A minibinder against an Odoribacteraceae XRE family transcriptional regulator

The surface covered by the binder on this XRE family transcriptional regulator from Odoribacteraceae ran from an aromatic stretch near the amino terminus, through a loop, to a helix bearing leucines and basic side chains, and took in a neighbouring segment from later in the chain. The binder had 89 residues. All structures and binding effects were computed, not measured, and could be mistaken.

Target sequence: MKENEKKYFLYFFKNKAMKTQVELAIIKKVREYRLAAGMSQAQLSMEMNLDITFVGNVESAKCKDKYNFNHLNALAIIFNCKMKDFMPDENFPDDNSKYLKRDK

Starting binder: SLIVMSDSDAYIIFIEFDEEKGRFEIIAVAADLSEVNVAERAAKETGLEYKRDDRERDVIVYAKTESEVKRFMRVLKRLAEEHEEELSQ

The two are predicted to dock like this:
Amino acid sequence: MKENEKKYFLYFFKNKAMKTQVELAIIKKVREYRLAAGMSQAQLSMEMNLDITFVGNVESAKCKDKYNFNHLNALAIIFNCKMKDFMPDENFPDDNSKYLKRDK
Amino acid sequence: SLIVMSDSDAYIIFIEFDEEKGRFEIIAVAADLSEVNVAERAAKETGLEYKRDDRERDVIVYAKTESEVKRFMRVLKRLAEEHEEELSQ
């Protein structure tokens, strides 16, 4: 029997956020596939035909780099999986999204 | 069973529950090796089991309870803030 219920908890430092929760969730999924494939950040960047620092920047807290849709398509081909495999199972309502209408 | 995240300048933090081993994993992905050192110090201060990987610049901390996870995160936040203040001098 599992010891704990499924629980999600967020911990924030009071610092500037370079990435949203949804971006981090996708970055985590891609990182899992990269590690399972035994690939370094530089190797994956080169497989994507990008600067060797790109994946490292995406995976760094200090950089604003993130994967766009075309990157995810290329990554799915590289890892022989589907773009949807990088998507989180949940929405992140606490993301500070400018694309939601605010309550009055 | 999954996630989540820190919006720290120094770390991306993933927190997962490992159902096979019945424990939480706190994966602190640091921006550079000095922040890896700080995350390792935080793990040592809490006494929690951990693994360090310099190639990936991460520290994985193992916790049995949510209380232990919160304790590690508080220690890491304090040490990370101290480190950032030292760098700004």
């Amino acid at each position: 029997m599992k010891e704990n219920e499924k629980k999600y908890f967020l911990y924030f430092f009071k610092n500037k956020a370079m990435k949203t929760q949804v971006e981090l969730a996708i970055i985590k999924k891609v990182r899992e596939y990269r590690l399972a494939a035994g690939m370094s950040q530089a190797q994956l960047s080169m497989e994507m035909n990008l600067d060797i620092t790109f994946v490292g920047n995406v995976e760094s807290a200090k950089c604003k780099d993130k994967y766009n849709f075309n990157h995810l398509n290329a990554l799915a081909i590289i890892f022989n999986c589907k773009m949807k495999d990088f998507m989180p199972d949940e929405n992140f309502p606490d993301d500070n999204s400018k694309y939601l209408k605010r309550d009055k | 069973s999954l996630i989540v995240m820190s919006d720290s300048d120094a770390y991306i933090i993933f927190i997962e529950f490992d159902e096979e081993k019945g424990r939480f994993e706190i994966i602190a992905v640091a921006a550079d090796l000095s922040e890896v050192n700080v995350a390792e110090r935080a793990a040592k201060e809490t006494g929690l089991e951990y693994k360090r990987d310099d190639r990936e610049r991460d520290v994985i901390v193992y916790a049995k309870t949510e209380s232990e996870v919160k304790r590690f995160m508080r220690v890491l936040k304090r040490l990370a803030e101290e480190h950032e203040e030292e760098l700004s001098q």

In the starting model, binder Ile12 lay against target Leu24 and residues 59 to 61, while binder carboxylates paired with target Lys28, Arg31, Arg34 and Lys62. Each mutant was made from the best design so far, called the parent.

In comparison to the parent, the binder carrying Phe14Leu+Glu16Gln showed a large predicted loss of affinity. Both second-strand residues had engaged target Lys28, the ring by packing and the carboxylate by a salt bridge. No reliable pose emerged, perhaps because a smaller side chain and a neutral amide held that lysine poorly.

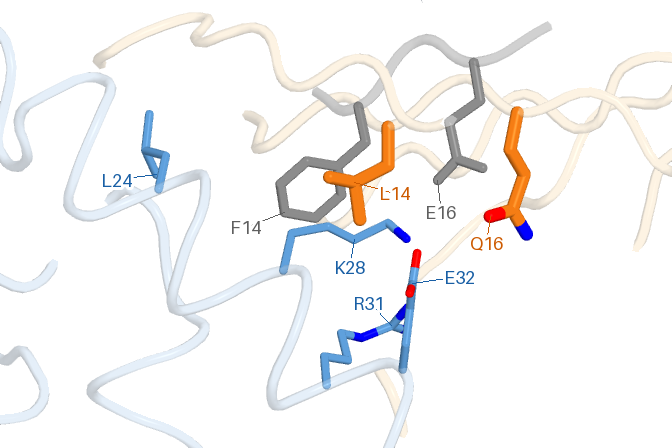
Phe14Leu and Glu16Gln, with old side chains gray and new ones orange, beside target Leu24, Lys28, Arg31 and Glu32 in blue. Here and below, any dashes link polar atoms that lie close in one sampled model; a bond that most other predictions lack is treated as absent in the text.

For Ser8Pro+Arg57Leu, the prediction was reduced binding. Binder Ser8, in a loop, and Arg57, in the fifth strand, had only grazed the target, and neither replacement made lasting contact. The binder shifted and its Asp32 lost the salt bridge to target Lys62, suggesting an indirect cost.

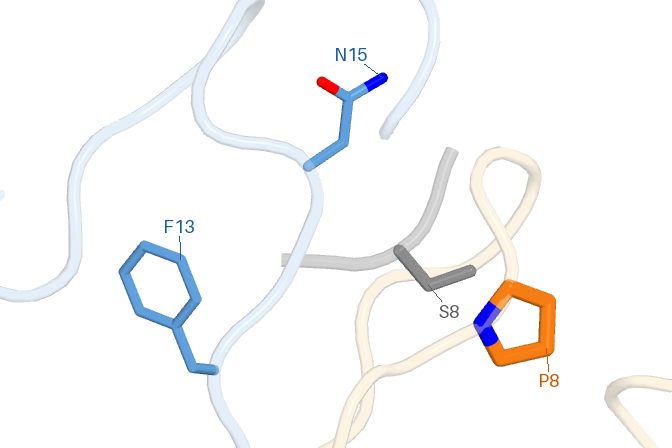
Ser8Pro with target Phe13 and Asn15.

The substitution set Val4Glu+Asp7Glu+Ile15Thr roughly matched the parent in predicted binding. In a shifted pose, the longer loop residue Glu7 hydrogen-bonded to the backbone of target Met18 and Lys19, and binder Glu4 lay against target Phe9 and Leu10. These contacts brought no evident advantage, and the parent was retained.

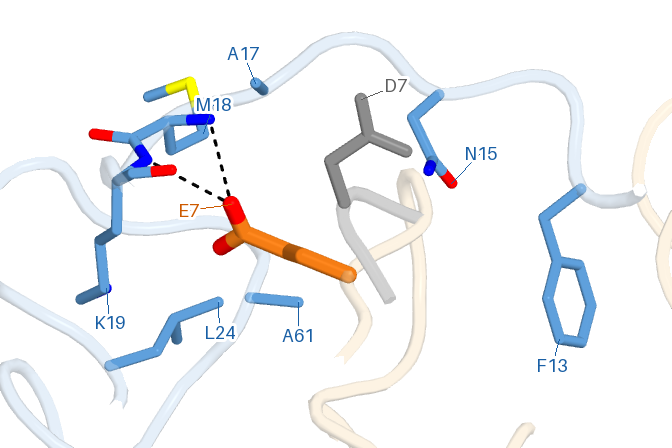
Asp7Glu with target Ala17, Met18, Lys19 and Ala61.

All told, the Asp7Tyr+Val29Gly+Glu56Asp mutant was predicted to bind far more weakly. It could not be placed with confidence. Binder Glu56 had paired with target Arg31 and Arg34, which a shorter aspartate might not reach, and glycine may have loosened the third strand.

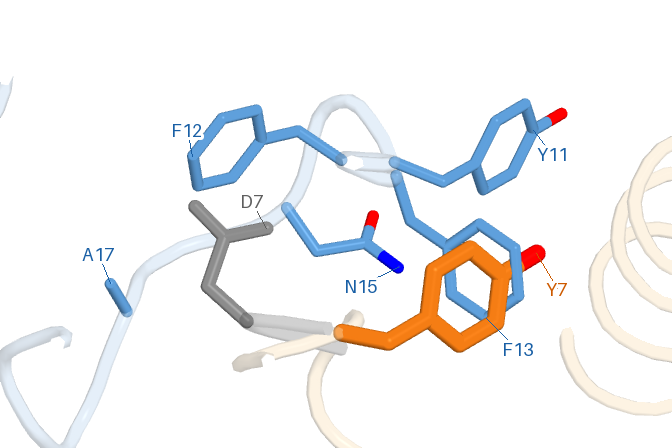
Asp7Tyr, overlaid on the parent's pose, with target Phe13, Asn15 and Ala17.

The computed affinity of Met5Tyr+Lys70Phe, set against the parent, came out ahead. In the binder's second helix, Phe70 packed against target Tyr8, where lysine had made no stable contact. The pose shifted, and first-strand Tyr5 retained only target Leu24 among the methionine's partners. The new aromatic pairing was a plausible benefit, although neither substitution was tested alone. Both were carried forward.

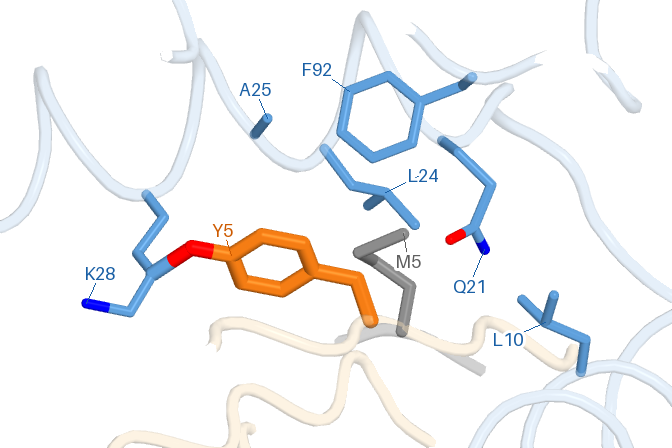
Met5Tyr with target Gln21, Leu24 and Phe92.

Compared with this new parent, the binder carrying Leu2Phe+Asp32Glu+Glu56Ile showed a steep loss of modelled affinity. No dependable pose was found. Isoleucine could not preserve the salt bridge from binder loop residue 56 to target Arg34, and lengthening binder Asp32 may have disturbed its pairing with target Lys62.

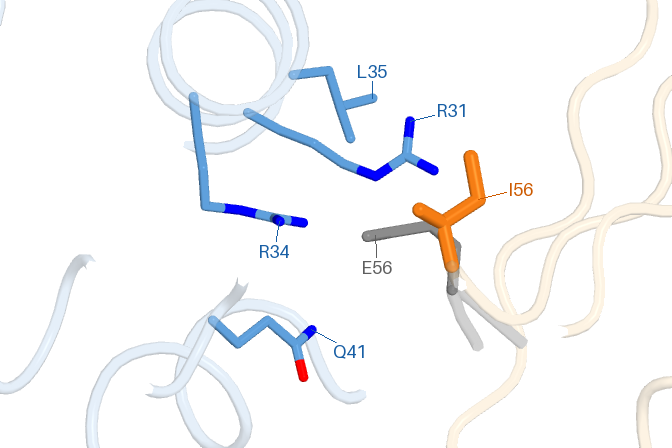
Glu56Ile with target Arg31, Arg34 and Leu35.

Val4Ile+Phe24Tyr+Val29Leu was predicted to enhance binding. In the third strand, Leu29 rested against target Arg31 and Glu59, which valine had scarcely reached. Binder Ile4 only brushed target Leu10, and binder Tyr24 had no regular partner. Leucine's added reach was thus the most visible explanation, though unproven. All three substitutions entered the parent.

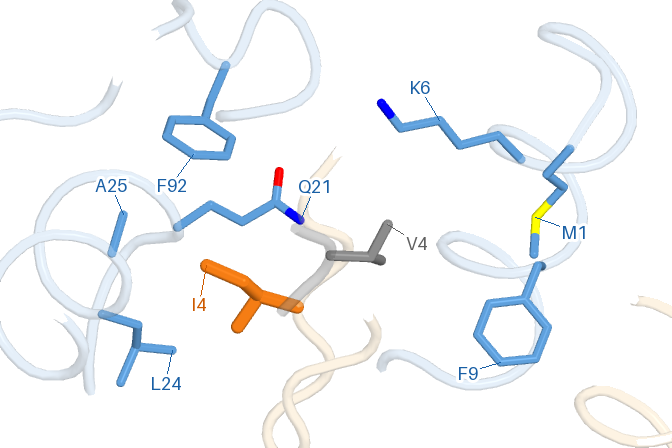
Val4Ile with target Phe9, Gln21, Leu24 and Phe92.

The substitution set Tyr5Glu+Tyr24Leu underperformed the parent by a wide predicted margin. Neither tyrosine had consistently touched the target, yet the binder moved, separating its Phe14 from target Leu24 and its Asp32 from target Lys62. The rings may have supported the binder's sheet or its orientation.

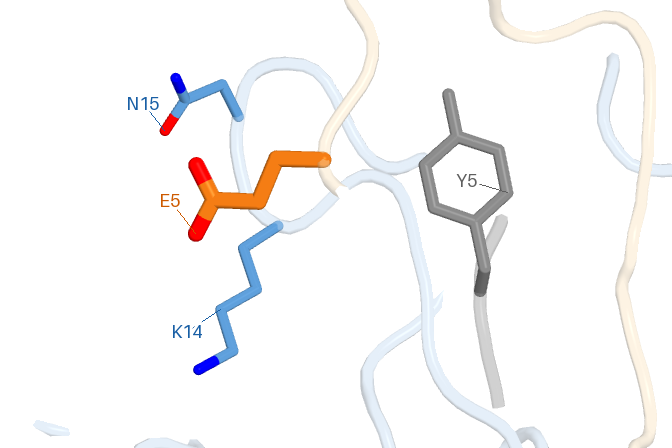
Tyr5Glu with target Lys14 and Asn15, the parent overlaid on the new pose.

Overall, the Ile4Gln+Tyr5Leu mutant was expected to bind more weakly. Both first-strand replacements lay near target Lys14 in an altered pose, while binder Glu66 and Phe70 left target Met1. The new contacts apparently did not repay that loss.

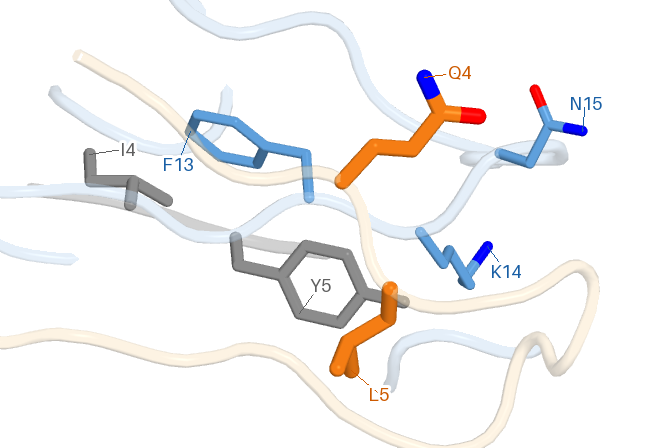
Ile4Gln and Tyr5Leu with target Phe13, Lys14 and Asn15, the parent overlaid on the new pose.

The predicted affinity of Ser1Arg+Ile15Phe+Met73Tyr came out behind the parent's. Met73, in the binder's second helix, had contacted target Phe9 and Phe13; tyrosine met target Phe12 instead, and the pose shifted. A flexible, nonpolar methionine may fit those rings better. Binder Arg1 and Phe15 added little contact.

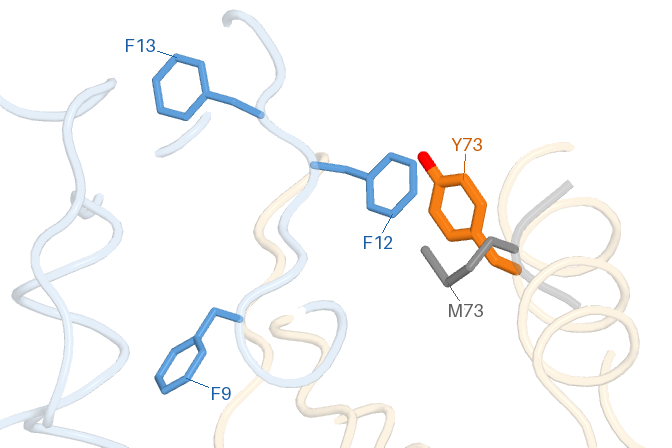
Met73Tyr with target Phe9, Phe12 and Phe13.

Relative to the parent, the binder carrying Tyr5Phe+Leu29Phe+Asp32Arg showed a large computed loss of affinity. At binder position 32, a salt bridge to target Lys62 became a close approach of positive charges, a likely penalty. Binder Phe29 also lost leucine's contact with target Glu59, although binder Phe5 gained packing against target Phe9 and Leu10.

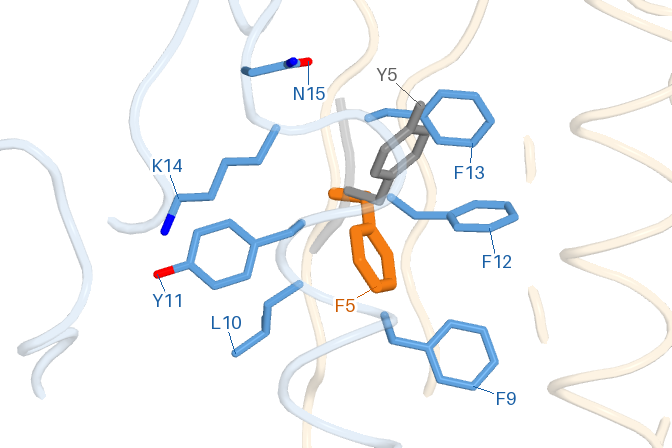
Tyr5Phe with target Phe9, Leu10 and Phe13.

For Asp7Val+Ser8Gln+Ile12Trp, the predicted effect was weaker binding. Second-strand Trp12 kept the isoleucine's partners and added target Lys19, and binder Val7 reached target Phe13. However, binder Leu29 parted from target Glu59, and binder Phe70 from target Met1. The extra bulk may have come at the expense of fit elsewhere.

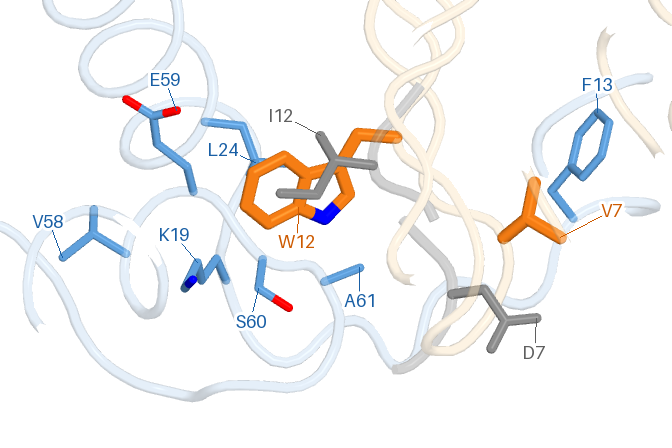
Ile12Trp and Asp7Val with target Phe13, Lys19, Leu24 and Glu59.

The pair Leu2Phe+Ser8Gln was predicted to underperform the parent. Both loop positions touched the target only lightly before and after, so their own contacts explained little. Elsewhere, the binder lost contacts with target Met1 and Leu24.

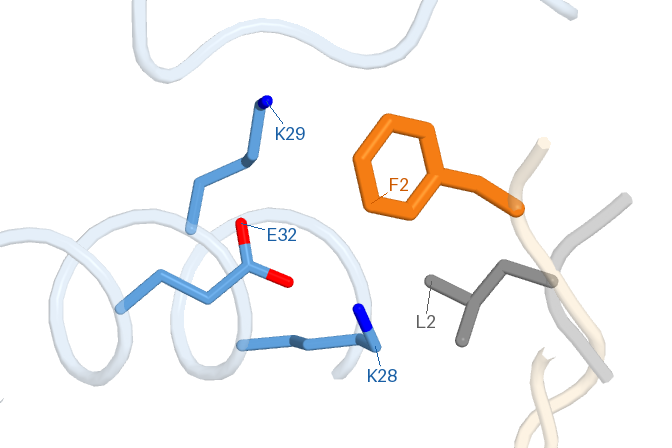
Leu2Phe with target Lys28, Lys29 and Glu32, the parent overlaid on the new pose.

All told, the Leu2Ile+Ile12Asn+Leu29Arg mutant bound far more weakly in the prediction. It had no convincing pose. Asparagine put a polar group where binder Ile12 had covered target Leu24, and arginine put a positive charge at a site facing target Arg31; either could have been costly.

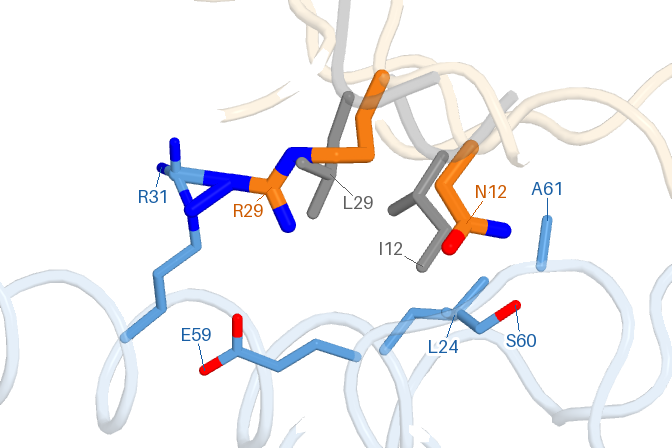
Ile12Asn and Leu29Arg with target Leu24, Arg31 and Glu59.

Set against the parent, the modelled affinity of Phe14Glu+Leu29Arg came out far behind. Binder Arg29 hydrogen-bonded to the backbone of target Glu59 but lay close to target Arg31. Binder Glu14 still touched target Lys28 but no longer covered target Leu24. Repulsion and lost nonpolar packing probably outweighed the new bond.

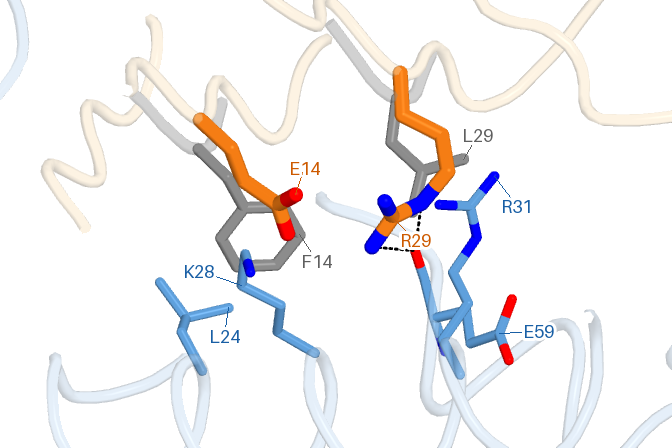
Phe14Glu and Leu29Arg with target Leu24, Lys28, Arg31 and Glu59.

In comparison to the parent, the binder carrying Asp9Glu+Glu66Leu+Arg74Lys showed a large predicted gain in affinity. In the second helix, Leu66 gave up glutamate's hydrogen bond to the backbone of target Met1 but packed against target Met1 and Glu5. Binder Lys74 met target Phe13, whereas arginine had lacked a steady partner, and loop residue Glu9 remained peripheral. Binder Ser6 also gained hydrogen bonds through its backbone to target Asn15 and Lys16. Closer helix packing may have helped seat the first strand, but no substitution could be credited alone. This mutant became the parent.

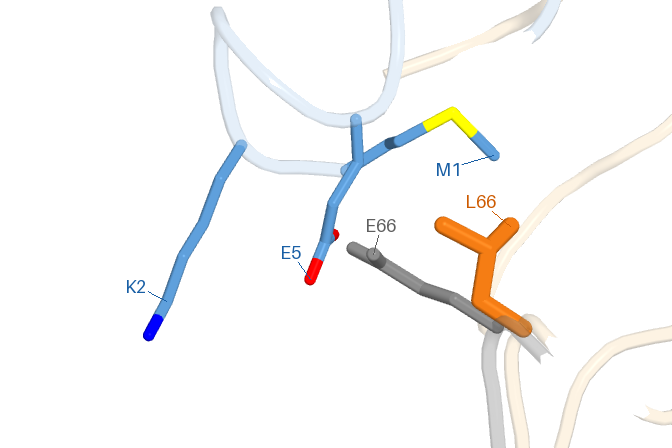
Glu66Leu with target Met1, Lys2 and Glu5.

Leu2Arg+Ser8Pro+Ala10Asn was predicted to reduce binding sharply. In the parent, binder Leu2 lay against target Ala25 and Lys28, and binder Ser8 hydrogen-bonded to the backbone of target Lys16. In the displaced mutant, Arg2 moved to target Tyr8, and Pro8, which cannot donate a hydrogen bond, made no lasting contact. The loops flanking the first strand may therefore have helped hold it in place.

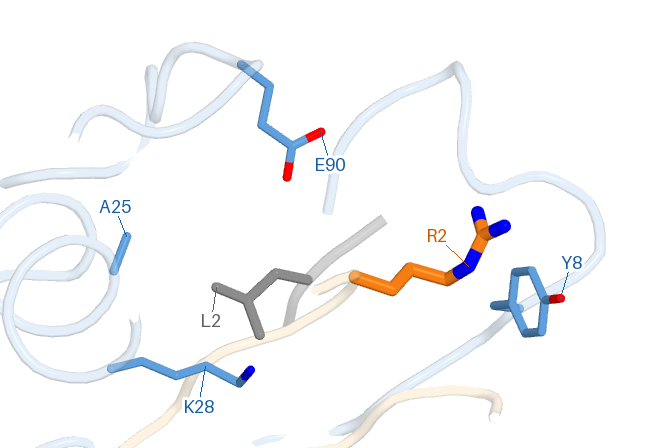
Leu2Arg with target Tyr8, Ala25, Lys28 and Glu90.

The substitution set Ile3Glu+Met73Val+Lys77Glu fell far short of the parent in predicted binding. Binder Ile3 had packed against target Met1, Lys6 and Phe9, while binder Met73 and Lys77 had both covered target Phe13. The pose changed, the glutamates only grazed the target, and binder Val73 met target Phe12 instead. Carboxylates and a shortened side chain probably suited this largely nonpolar patch poorly.

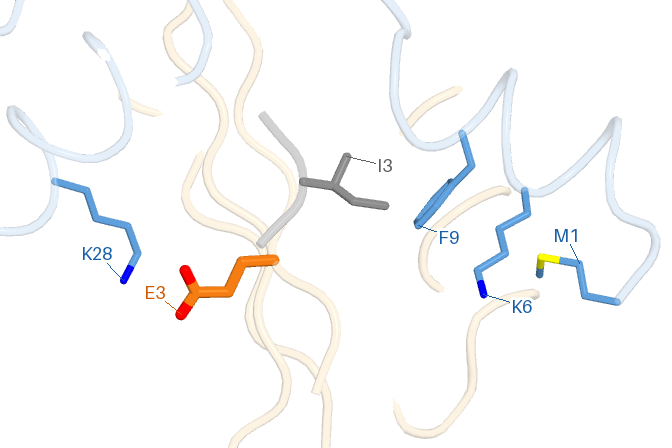
Ile3Glu with target Met1, Lys6, Phe9 and Lys28.

The best design overall carried Val4Ile+Met5Tyr+Asp9Glu+Phe24Tyr+Val29Leu+Glu66Leu+Lys70Phe+Arg74Lys. It was predicted to bind far better than the starting binder, with a confidently modelled interface.

Final binder: SLIIYSDSEAYIIFIEFDEEKGRYEIIALAADLSEVNVAERAAKETGLEYKRDDRERDVIVYAKTLSEVFRFMKVLKRLAEEHEEELSQ

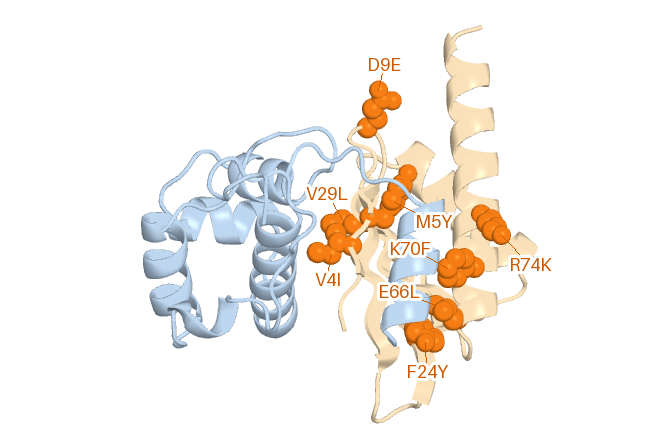
The final complex, with the target pale blue, the binder pale orange and side chains that differ from the start as orange spheres.

The predictions favored nonpolar cover for the target's amino-terminal region, particularly Met1, Tyr8, Phe9, Phe12 and Phe13. The binder supplied it through Ile3, Ile15, Leu66, Phe70 and Met73, the tyrosines at 5 and 24, and the long lysine side chains at 74 and 77. Nearby, binder Leu2 and Ile4 packed around target Ala25, while binder Ser6 and Ser8 hydrogen-bonded to the target loop spanning residues 15 to 17.

Across the rest of the site, the predictions favored hydrophobic side chains of suitable size, namely binder Ile12 and Phe14 over target Leu24 and binder Leu29 against target Arg31 and Glu59, bordered by acids. Binder Glu16 paired with target Lys28, Asp32 with target Lys62, Glu56 with target Arg31 and Arg34, and Asp58 with target Arg31. Mutants fared worse with arginine at binder positions 2, 29 or 32, polar residues at 3, 12 or 14, bulky rings at 12 or 29, proline at 8, or replacements for Tyr5, Glu56 or Met73. Because substitutions always came in groups, each of these preferences remained an inference.